# Fitting a minibinder sheet to an Aha1-like domain

A surface of glycines, alanines and short aliphatic side chains, interspersed with polar groups, poses an awkward chemical problem. A binder has few large groups to grip, and any polar atom it covers needs a replacement for the water it loses. The target here was such a surface, on an Activator of Hsp90 ATPase homologue 1/2-like C-terminal domain-containing protein from Bacillales. All structures and binding effects were predicted rather than measured, and they may be mistaken.

Target sequence: MNEQGLTHGAFQIEKEVTIHASPQKVFEALTRDIGQWWAYRLCGEGSRMTMDPHPGGKFLEEGIKGANALWGTVQYVKENEEIRLNGLLGMIGAVNSAYAFKLEPKGDATVLKLTHQAVGLIDPEWEKMHAEGWEELLGDFLKNYLEHGKRPEIE

Starting minibinder, 89 residues: SLEDKVYSLDLPGIESVYSDTFGGVSFVAFEIVDEDGNVLLNVMIYEYEEDKYIAIVYYDGDYDKASFYEVEDFEEGFEIVKEILKEIQ

Computed backbone of the complex, before any changes:
């Protein structure tokens, strides 16, 4: 552990959520509509988030006063089935991170599977913080957006 | 610069070189690609304490199987990468 409480290591987070919506609607929420429910913001209140679902496309946040944050770069897309990104998700320093959303139909619903991997010089609290964040983003914000039309307060 | 040091290694397939100093930690990261452009290795080398370094080497997509090597400086980290490449060629 260095002077800033960081240690070298890796983590992997897996989350699964069943959402009562079609894979197409879940995929649209993850891409076209991500700014409507992704409530965590790095660029302040009122920022705009977009997800360009093509290889090289950006998951980008743009603040109204010129701050901009790159949440990830798209590495692979299969429409309505999978999107993979490289991105730090707010982590900084000597770390690499990648995450993927996979969608599987289940009757009239969709099983969304999230995998998030990171390696490098890591804050010991990051795995727990990201795991809790994914639970809230996917299990609460995304699920309620799609099932109930509920939009979370943007943080 | 650390990026210049990476390029000076004269290894085929060096791509995506990035270095920075953040929070007092200096690091460099890069990829080794094959002739077809596929990523073979991901490399990150950093000083995690004064005079204590880690070199991290992992195959594309295998973050949980990353190898961590304690080294004395960036140069030893680069030598580990070279040795690994000899083994996979």
């Amino acid at each position: 552990m260095n002077e800033q409480g960081l240690t070298h290591g890796a983590f992997q987070i897996e989350k699964e959520v069943t959402i009562h919506a079609s894979p197409q609607k879940v995929f649209e929420a993850l891409t076209r509509d991500i700014g409507q429910w992704w409530a965590y913001r790095l660029c302040g209140e009122g920022s705009r988030m977009t997800m360009d679902p093509h290889p090289g496309g950006k998951f980008l946040e743009e603040g109204i006063k010129g701050a901009n944050a790159l949440w990830g770069t798209v590495q692979y897309v299969k429409e309505n089935e999978e999107i993979r990104l490289n991105g730090l998700l707010g982590m900084i320093g000597a770390v690499n991170s990648a995450y993927a959303f996979k969608l599987e139909p289940k009757g009239d619903a969709t099983v969304l599977k999230l995998t998030h991997q990171a390696v490098g010089l890591i804050d010991p609290e990051w795995e727990k913080m990201h795991a809790e964040g994914w639970e809230e983003l996917l299990g609460d914000f995304l699920k309620n957006y799609l099932e109930h039309g509920k939009r979370p307060e943007i943080e | 610069s650390l990026e210049d040091k990476v390029y000076s290694l004269d290894l085929p397939g060096i791509e995506s070189v990035y270095s920075d100093t953040f929070g007092g930690v200096s690091f460099v990261a890069f990829e080794i690609v094959d002739e077809d452009g596929n990523v073979l290795l991901n490399v990150m080398i950093y000083e995690y304490e004064e005079d204590k370094y880690i070199a991290i080497v992992y195959y594309d997509g295998d973050y949980d199987k990353a190898s961590f090597y304690e080294v004395e400086d960036f140069e030893e980290g680069f030598e580990i990468v070279k040795e690994i490449l000899k083994e996979i060629q």

The binder laid a β-sheet across the target's strands and adjoining loops. Binder residues F22, V25 and F27 covered the target loops around G93 and L121, while Y46, Y48, I54 and F68 gathered around target H8. Binder M44, I56, Y58 and Y63 met the strands carrying target N96 and V119. Each variant was built on the baseline, meaning the best design up to that point, and compared with it.

## 1. M44L

Binder M44, in the third strand, lay against target A94, V95 and N96. With leucine there, the variant ranked far higher and became the baseline.

L44 kept the contacts with A94 and V95, although the one with N96 dropped out of this model. The gain therefore did not come from reaching more of the target. Leucine is branched and less flexible than methionine, and it probably fitted this small hydrophobic patch at a lower cost in side-chain freedom.

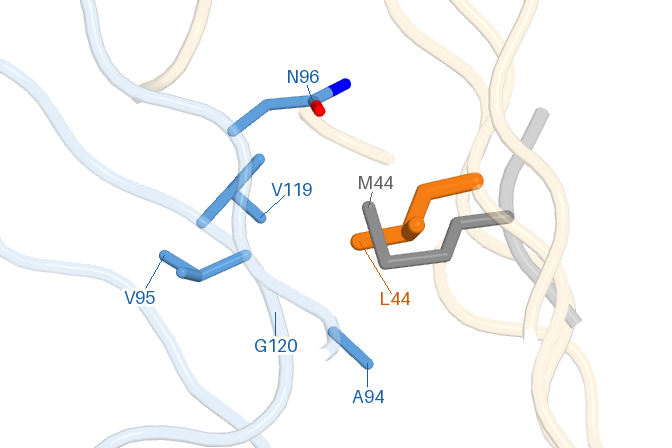
M44L near target A94, V95 and N96, with the old side chain in gray, the new one in orange and target residues in blue. Dashes in these pictures mark polar contacts in a single prediction; the discussion ignores those that don't recur across predictions.

## 2. Y63K

From a binder loop, Y63 spread over target N96, S97 and A98 and the neighboring stretch of Q117, A118 and V119. The lysine variant was predicted to bind far worse, and Y63 stayed.

The complex could no longer be modelled reliably, so lysine's contacts were unknown. A flat ring can cover adjacent strands at once, and a thin, charged chain was presumably a poor substitute on this uncharged patch.

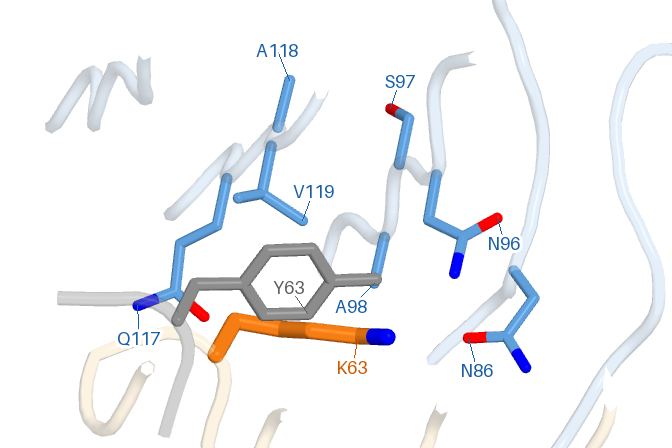
Y63K laid onto the earlier design's pose, with target N96, A98, Q117 and V119 among the residues shown.

## 3. I54L

Binder I54, in the fourth strand, rested on target H8. Swapping it for its isomer leucine gave a far poorer predicted binder, which was set aside.

L54 still touched H8, but binder F68 lost its contact with target G9. Moving the branch point of the side chain may have disturbed the fit of the group around H8. Isoleucine also has the stronger preference for β-strands, which could have mattered as well.

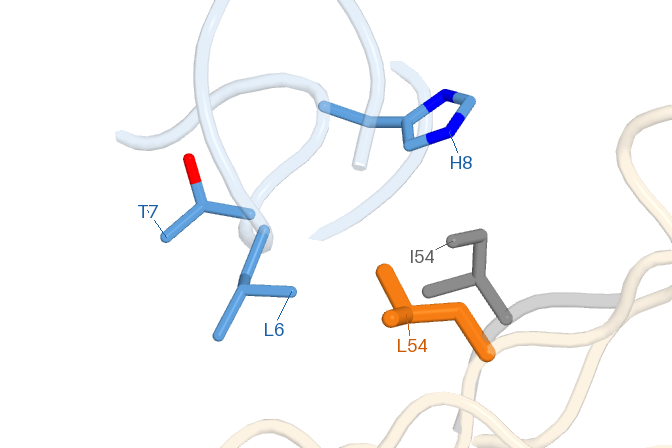
I54L beside target L6, T7 and H8.

## 4. Y58F

Y58, also in the binder's fourth strand, made a hydrogen bond to target N96 and leaned on V119. Without its hydroxyl, the design scored far below the baseline, so tyrosine was retained.

F58 touched both N96 and V119, but the hydrogen bond was gone. Elsewhere, binder I56 came away from target G120 and binder F68 from target G9, and a new hydrogen bond from binder D64 to target Q117 did not make up the difference. The hydroxyl likely both satisfied the asparagine's amide and helped set the position of the sheet.

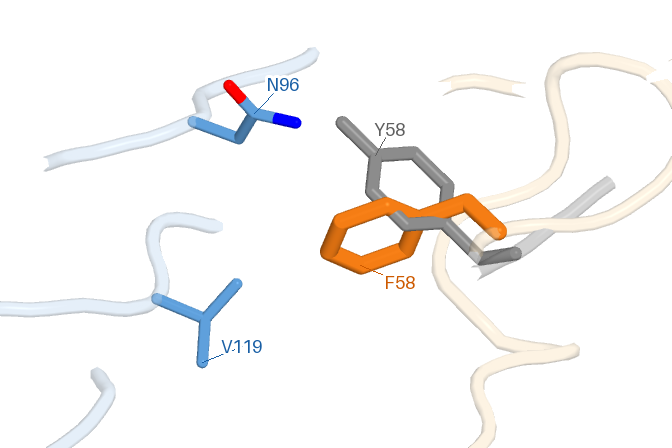
Y58F with target N96 and V119, the old binder laid onto the new pose.

## 5. A29S/G61Q

Binder A29, in the second strand, only grazed target N96, and G61, in a loop, was just within reach of target Q117. The double mutation ranked higher, and both changes entered the baseline.

S29 formed a hydrogen bond to N96, giving that amide another polar partner for very little added bulk. Q61 made light contact with target R84, A98 and Q117, a largely polar edge that should suit a neutral amide. The new hydrogen bond is a tempting explanation, but neither mutation was tested alone, so the credit belongs to the pair.

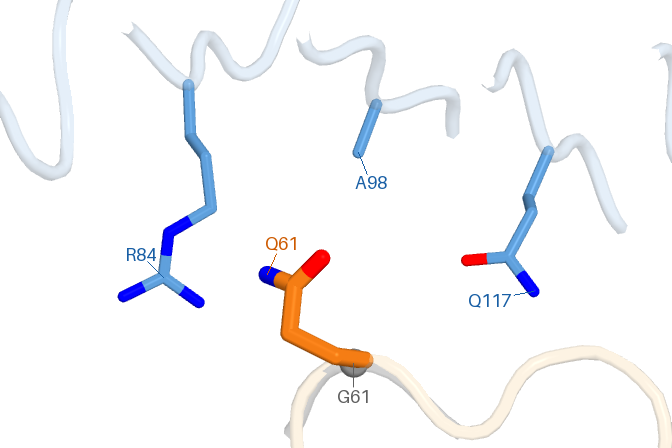
G61Q near target R84, A98 and Q117.

## 6. Q61D

The newly introduced Q61, brushing target R84, A98 and Q117, was next changed to aspartate. This variant was a far poorer predicted binder, and glutamine remained.

No dependable binding pose emerged. An acid near R84 might look attractive, but binder position 61 already lay between D60 and D62. Another carboxylate may have crowded the loop with negative charge, a problem that neither glycine nor glutamine would have caused.

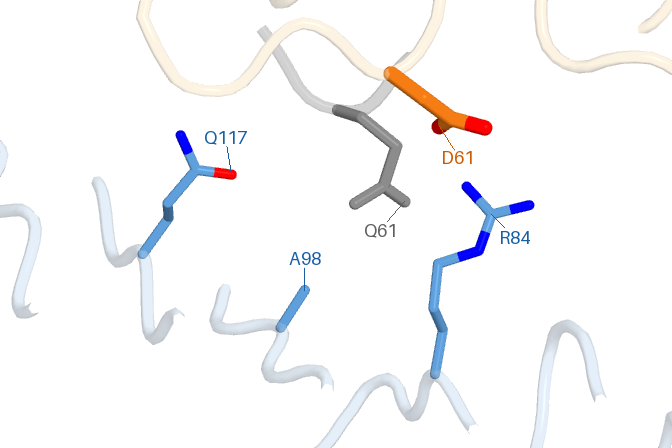
Q61D laid onto the earlier design's pose, near target R84, A98 and Q117.

## 7. E49Q

At the end of the binder's third strand, E49 made only glancing contact with target M1, N2 and E3. Replacing the acid with its amide dropped the design far below the baseline in rank, and the mutation was discarded.

The binder's placement became uncertain. Glutamine is nearly the same shape as glutamate, which points to a role for the charge, but such faint contacts did not explain so large an effect.

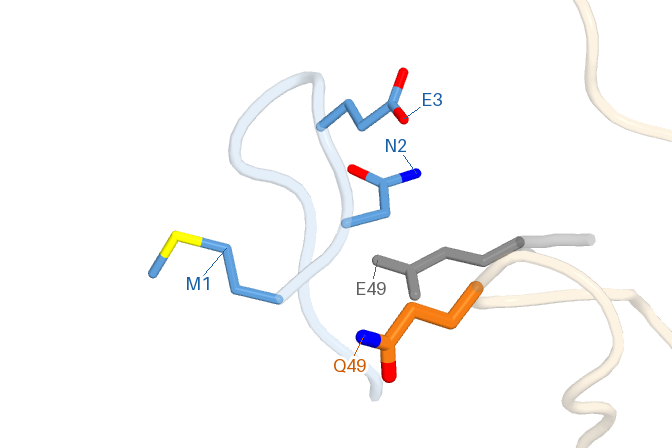
E49Q laid onto the earlier design's pose, beside target M1, N2 and E3.

## 8. E49W/F68S

This variant paired another mutation of E49, near the target's N-terminus, with one of F68, which reached from the binder's fifth strand to target H8, G9 and V119. Together they were predicted to bind far worse, and neither was kept.

Again the prediction did not settle on a trustworthy complex. Serine could hardly cover the surface that phenylalanine had, and tryptophan removed the charge at position 49, as glutamine had done. Either mutation could have been responsible, or both.

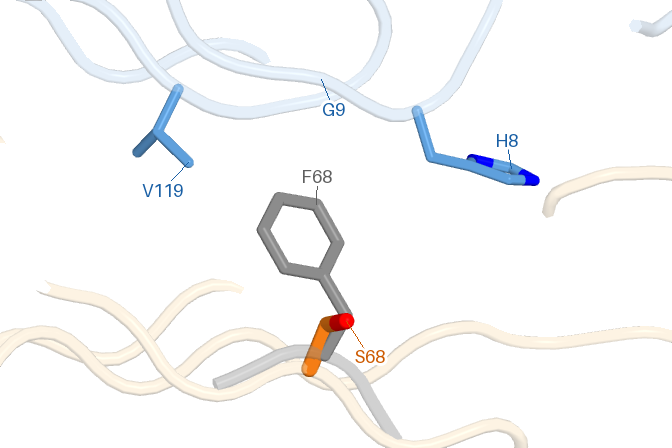
F68S laid onto the earlier design's pose, with target H8, G9 and V119.

## 9. F27Y/Y46F

Binder F27, in the second strand, covered target G93 and A94. Y46, in the third, hydrogen-bonded to target H8 and also lay against A94, G120 and L121. Moving the hydroxyl from one ring to the other produced a design that scored far below the baseline, and both original residues stayed.

The binder adopted a different pose. Y27 now met target V119, while F46 sat against A94, V95, V119 and G120 and had left H8. Losing the hydrogen bond may have released the original arrangement, or the added hydroxyl may have fitted badly over G93 and A94. The variant could not separate these possibilities.

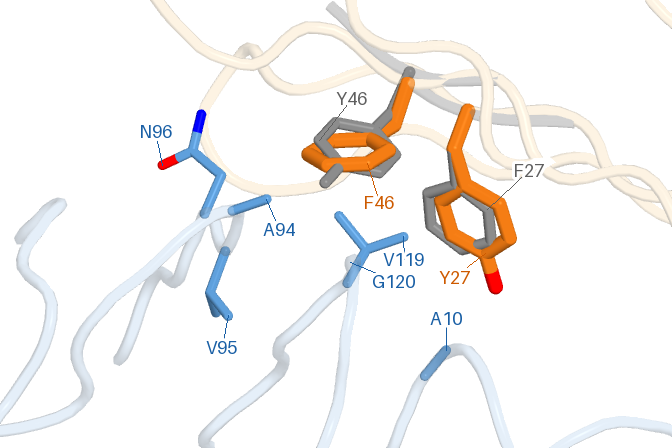
F27Y/Y46F with target A94, V95, V119 and G120 among the residues shown, the old binder laid onto the new pose.

## 10. Y53F

Y53, in the binder's fourth strand, had no consistent contact with the target. The phenylalanine version was predicted to bind better and took over as the baseline.

F53 did not engage the target either, so interface contacts offered no explanation. Side chains alternate sides along a strand, and this one should point away from the face carrying I54. A more hydrophobic ring may have suited the binder's own interior and steadied the sheet.

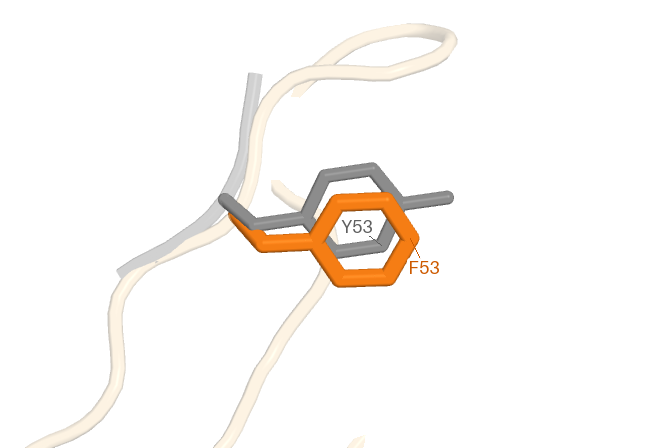
Y53F, with no target residue close enough to be drawn.

## 11. A66I

Binder A66 sat in a loop, at the margin of target V119. Enlarging it to isoleucine made the design rank lower, and alanine was kept.

I66 did make fuller contact with V119, so extra hydrophobic contact was not sufficient for a gain. Binder I56, Y58, Y63 and F68 already surrounded that valine. A bulky β-branched residue may have crowded them or strained its own loop.

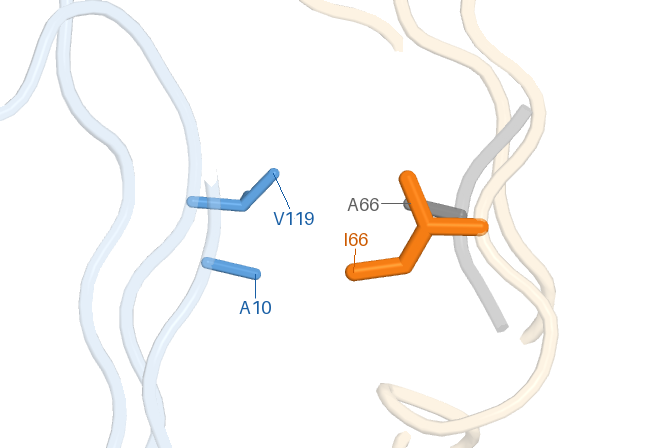
A66I near target A10 and V119.

## 12. F27M

F27, the binder ring over target G93 and A94, was now mutated on its own. Methionine gave a far poorer predicted binder, leaving the baseline unchanged.

M27 held on to A94 but no longer reached G93. Glycine leaves its backbone exposed, and a flat ring probably covers that better than a narrow, flexible chain. Tyrosine had also appeared here in a lower-ranking variant, so a ring alone may not suffice, although the accompanying Y46F clouded that comparison.

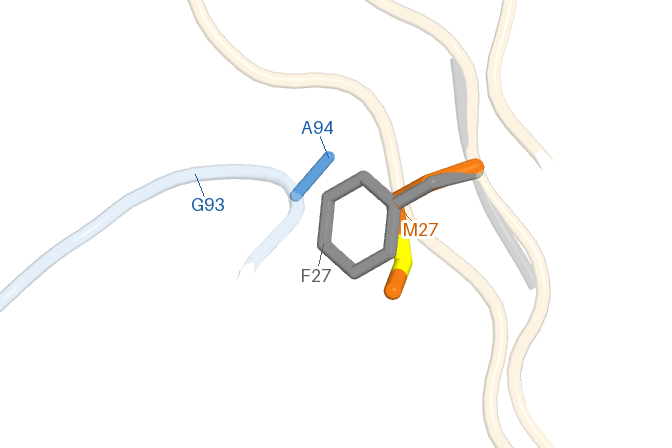
F27M against target G93 and A94.

## 13. V57L

V57 lay between I56 and Y58 in the binder's fourth strand but made no lasting contact with the target itself. The leucine variant scored below the baseline and was not carried forward.

L57 likewise stayed clear of the interface, so any cause was presumably indirect. A larger side chain with less preference for strands might have shifted the segment that presented I56 and Y58.

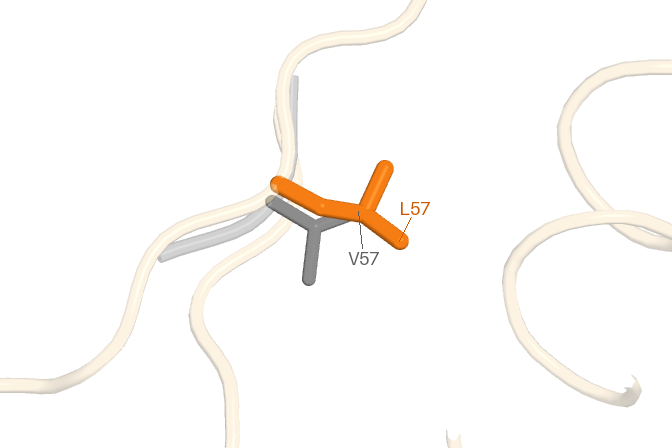
V57L, with no target residue near enough to appear.

## 14. F68L

Binder F68, spanning target H8, G9 and V119, was replaced by leucine, with E49 left intact. Predicted binding was worse, so phenylalanine stayed.

L68 retained only the H8 contact. It was hydrophobic but apparently too small to extend to G9 and V119. The larger drop seen with serine was consistent with a need for size here, though that variant also carried E49W.

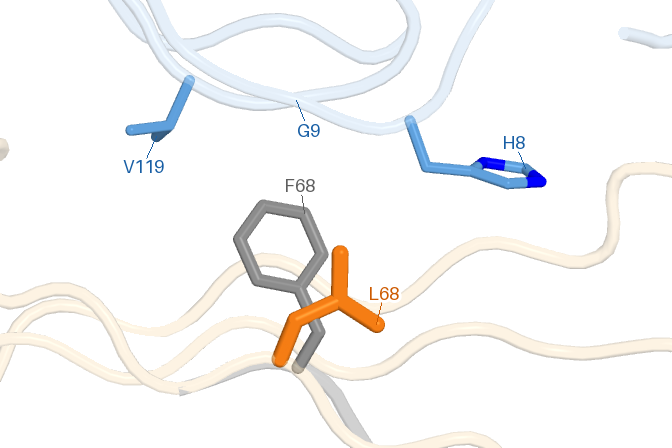
F68L with target H8, G9 and V119.

## 15. V43K

V43, in the binder's third strand, had only marginal contact with target N96. With lysine in its place, the design ranked far lower and was dropped.

The modelled complex was too uncertain to reveal new contacts. As the neighbor of L44, this side chain probably faced the binder's core, where a buried charge could disrupt the fold that supports the interface.

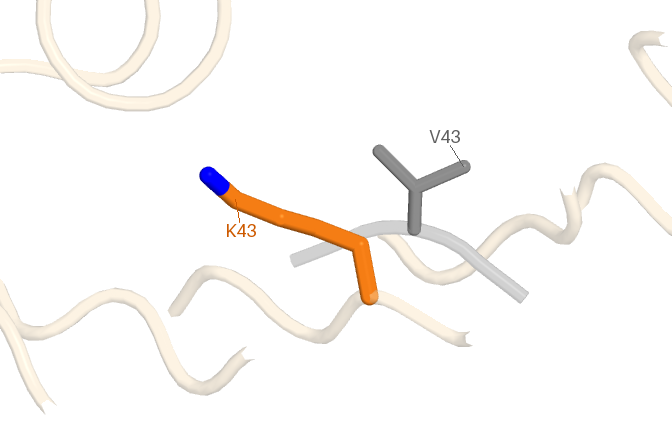
V43K, with no target residue within drawing range.

## 16. S29W

Binder S29, hydrogen-bonded to target N96, was mutated to tryptophan. The resulting variant scored far below the baseline, and serine was retained.

W29 pressed against N96 without forming the hydrogen bond. Bulk was likely part of the problem too, since alanine, which also lacked that bond, had been accommodated in earlier baselines.

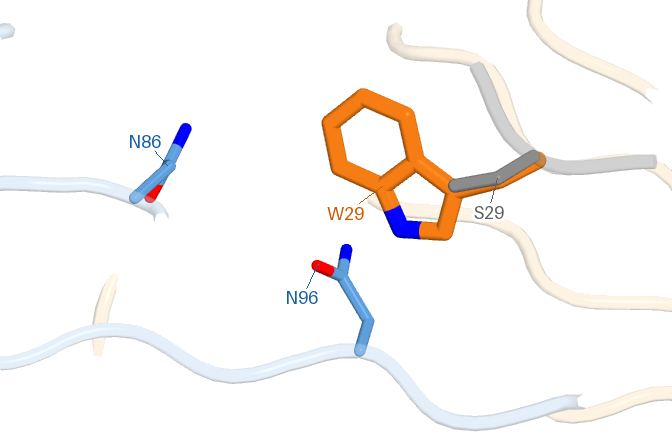
S29W near target N86 and N96.

## What the predictions favor at this site

The best design was variant 10, which carried A29S/M44L/Y53F/G61Q and ranked far higher than the starting binder.

Final sequence: SLEDKVYSLDLPGIESVYSDTFGGVSFVSFEIVDEDGNVLLNVLIYEYEEDKFIAIVYYDQDYDKASFYEVEDFEEGFEIVKEILKEIQ

Its interface was predicted with confidence. In that model, binder L44 touched target N96 as well as A94 and V95, binder D60 formed a salt bridge with target R84, and binder Q61 made a backbone hydrogen bond to target Q117.

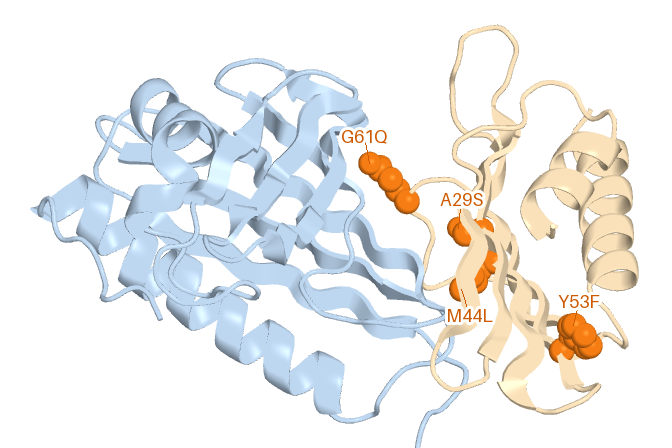
The final complex, with the target in pale blue, the binder in pale orange and the side chains that differ from the start as orange spheres.

The predictions favored broad aromatic side chains over the target's small residues: binder F27 on G93 and A94, Y63 across the N96 and V119 strands, and F68 over H8, G9 and V119. Aliphatic positions were particular about shape, with leucine preferred at binder position 44 and isoleucine at 54. Binder F22, V25, Y48 and I56 completed the contact surface but were never varied.

Target N96 and H8 were best served by hydroxyl partners, binder Y58 and S29 for the asparagine and Y46 for the histidine. Only at Y58 was the hydroxyl's contribution isolated. Around the edges, the models favored keeping binder E49 and neutral Q61, and behind the interface they preferred F53, V43 and V57.

The changes to avoid, by these predictions, were trading contact rings for smaller or flexible chains, removing the hydroxyl at binder position 58, adding bulk at 29 or 66, and introducing the charged residues tried at 43, 61 and 63.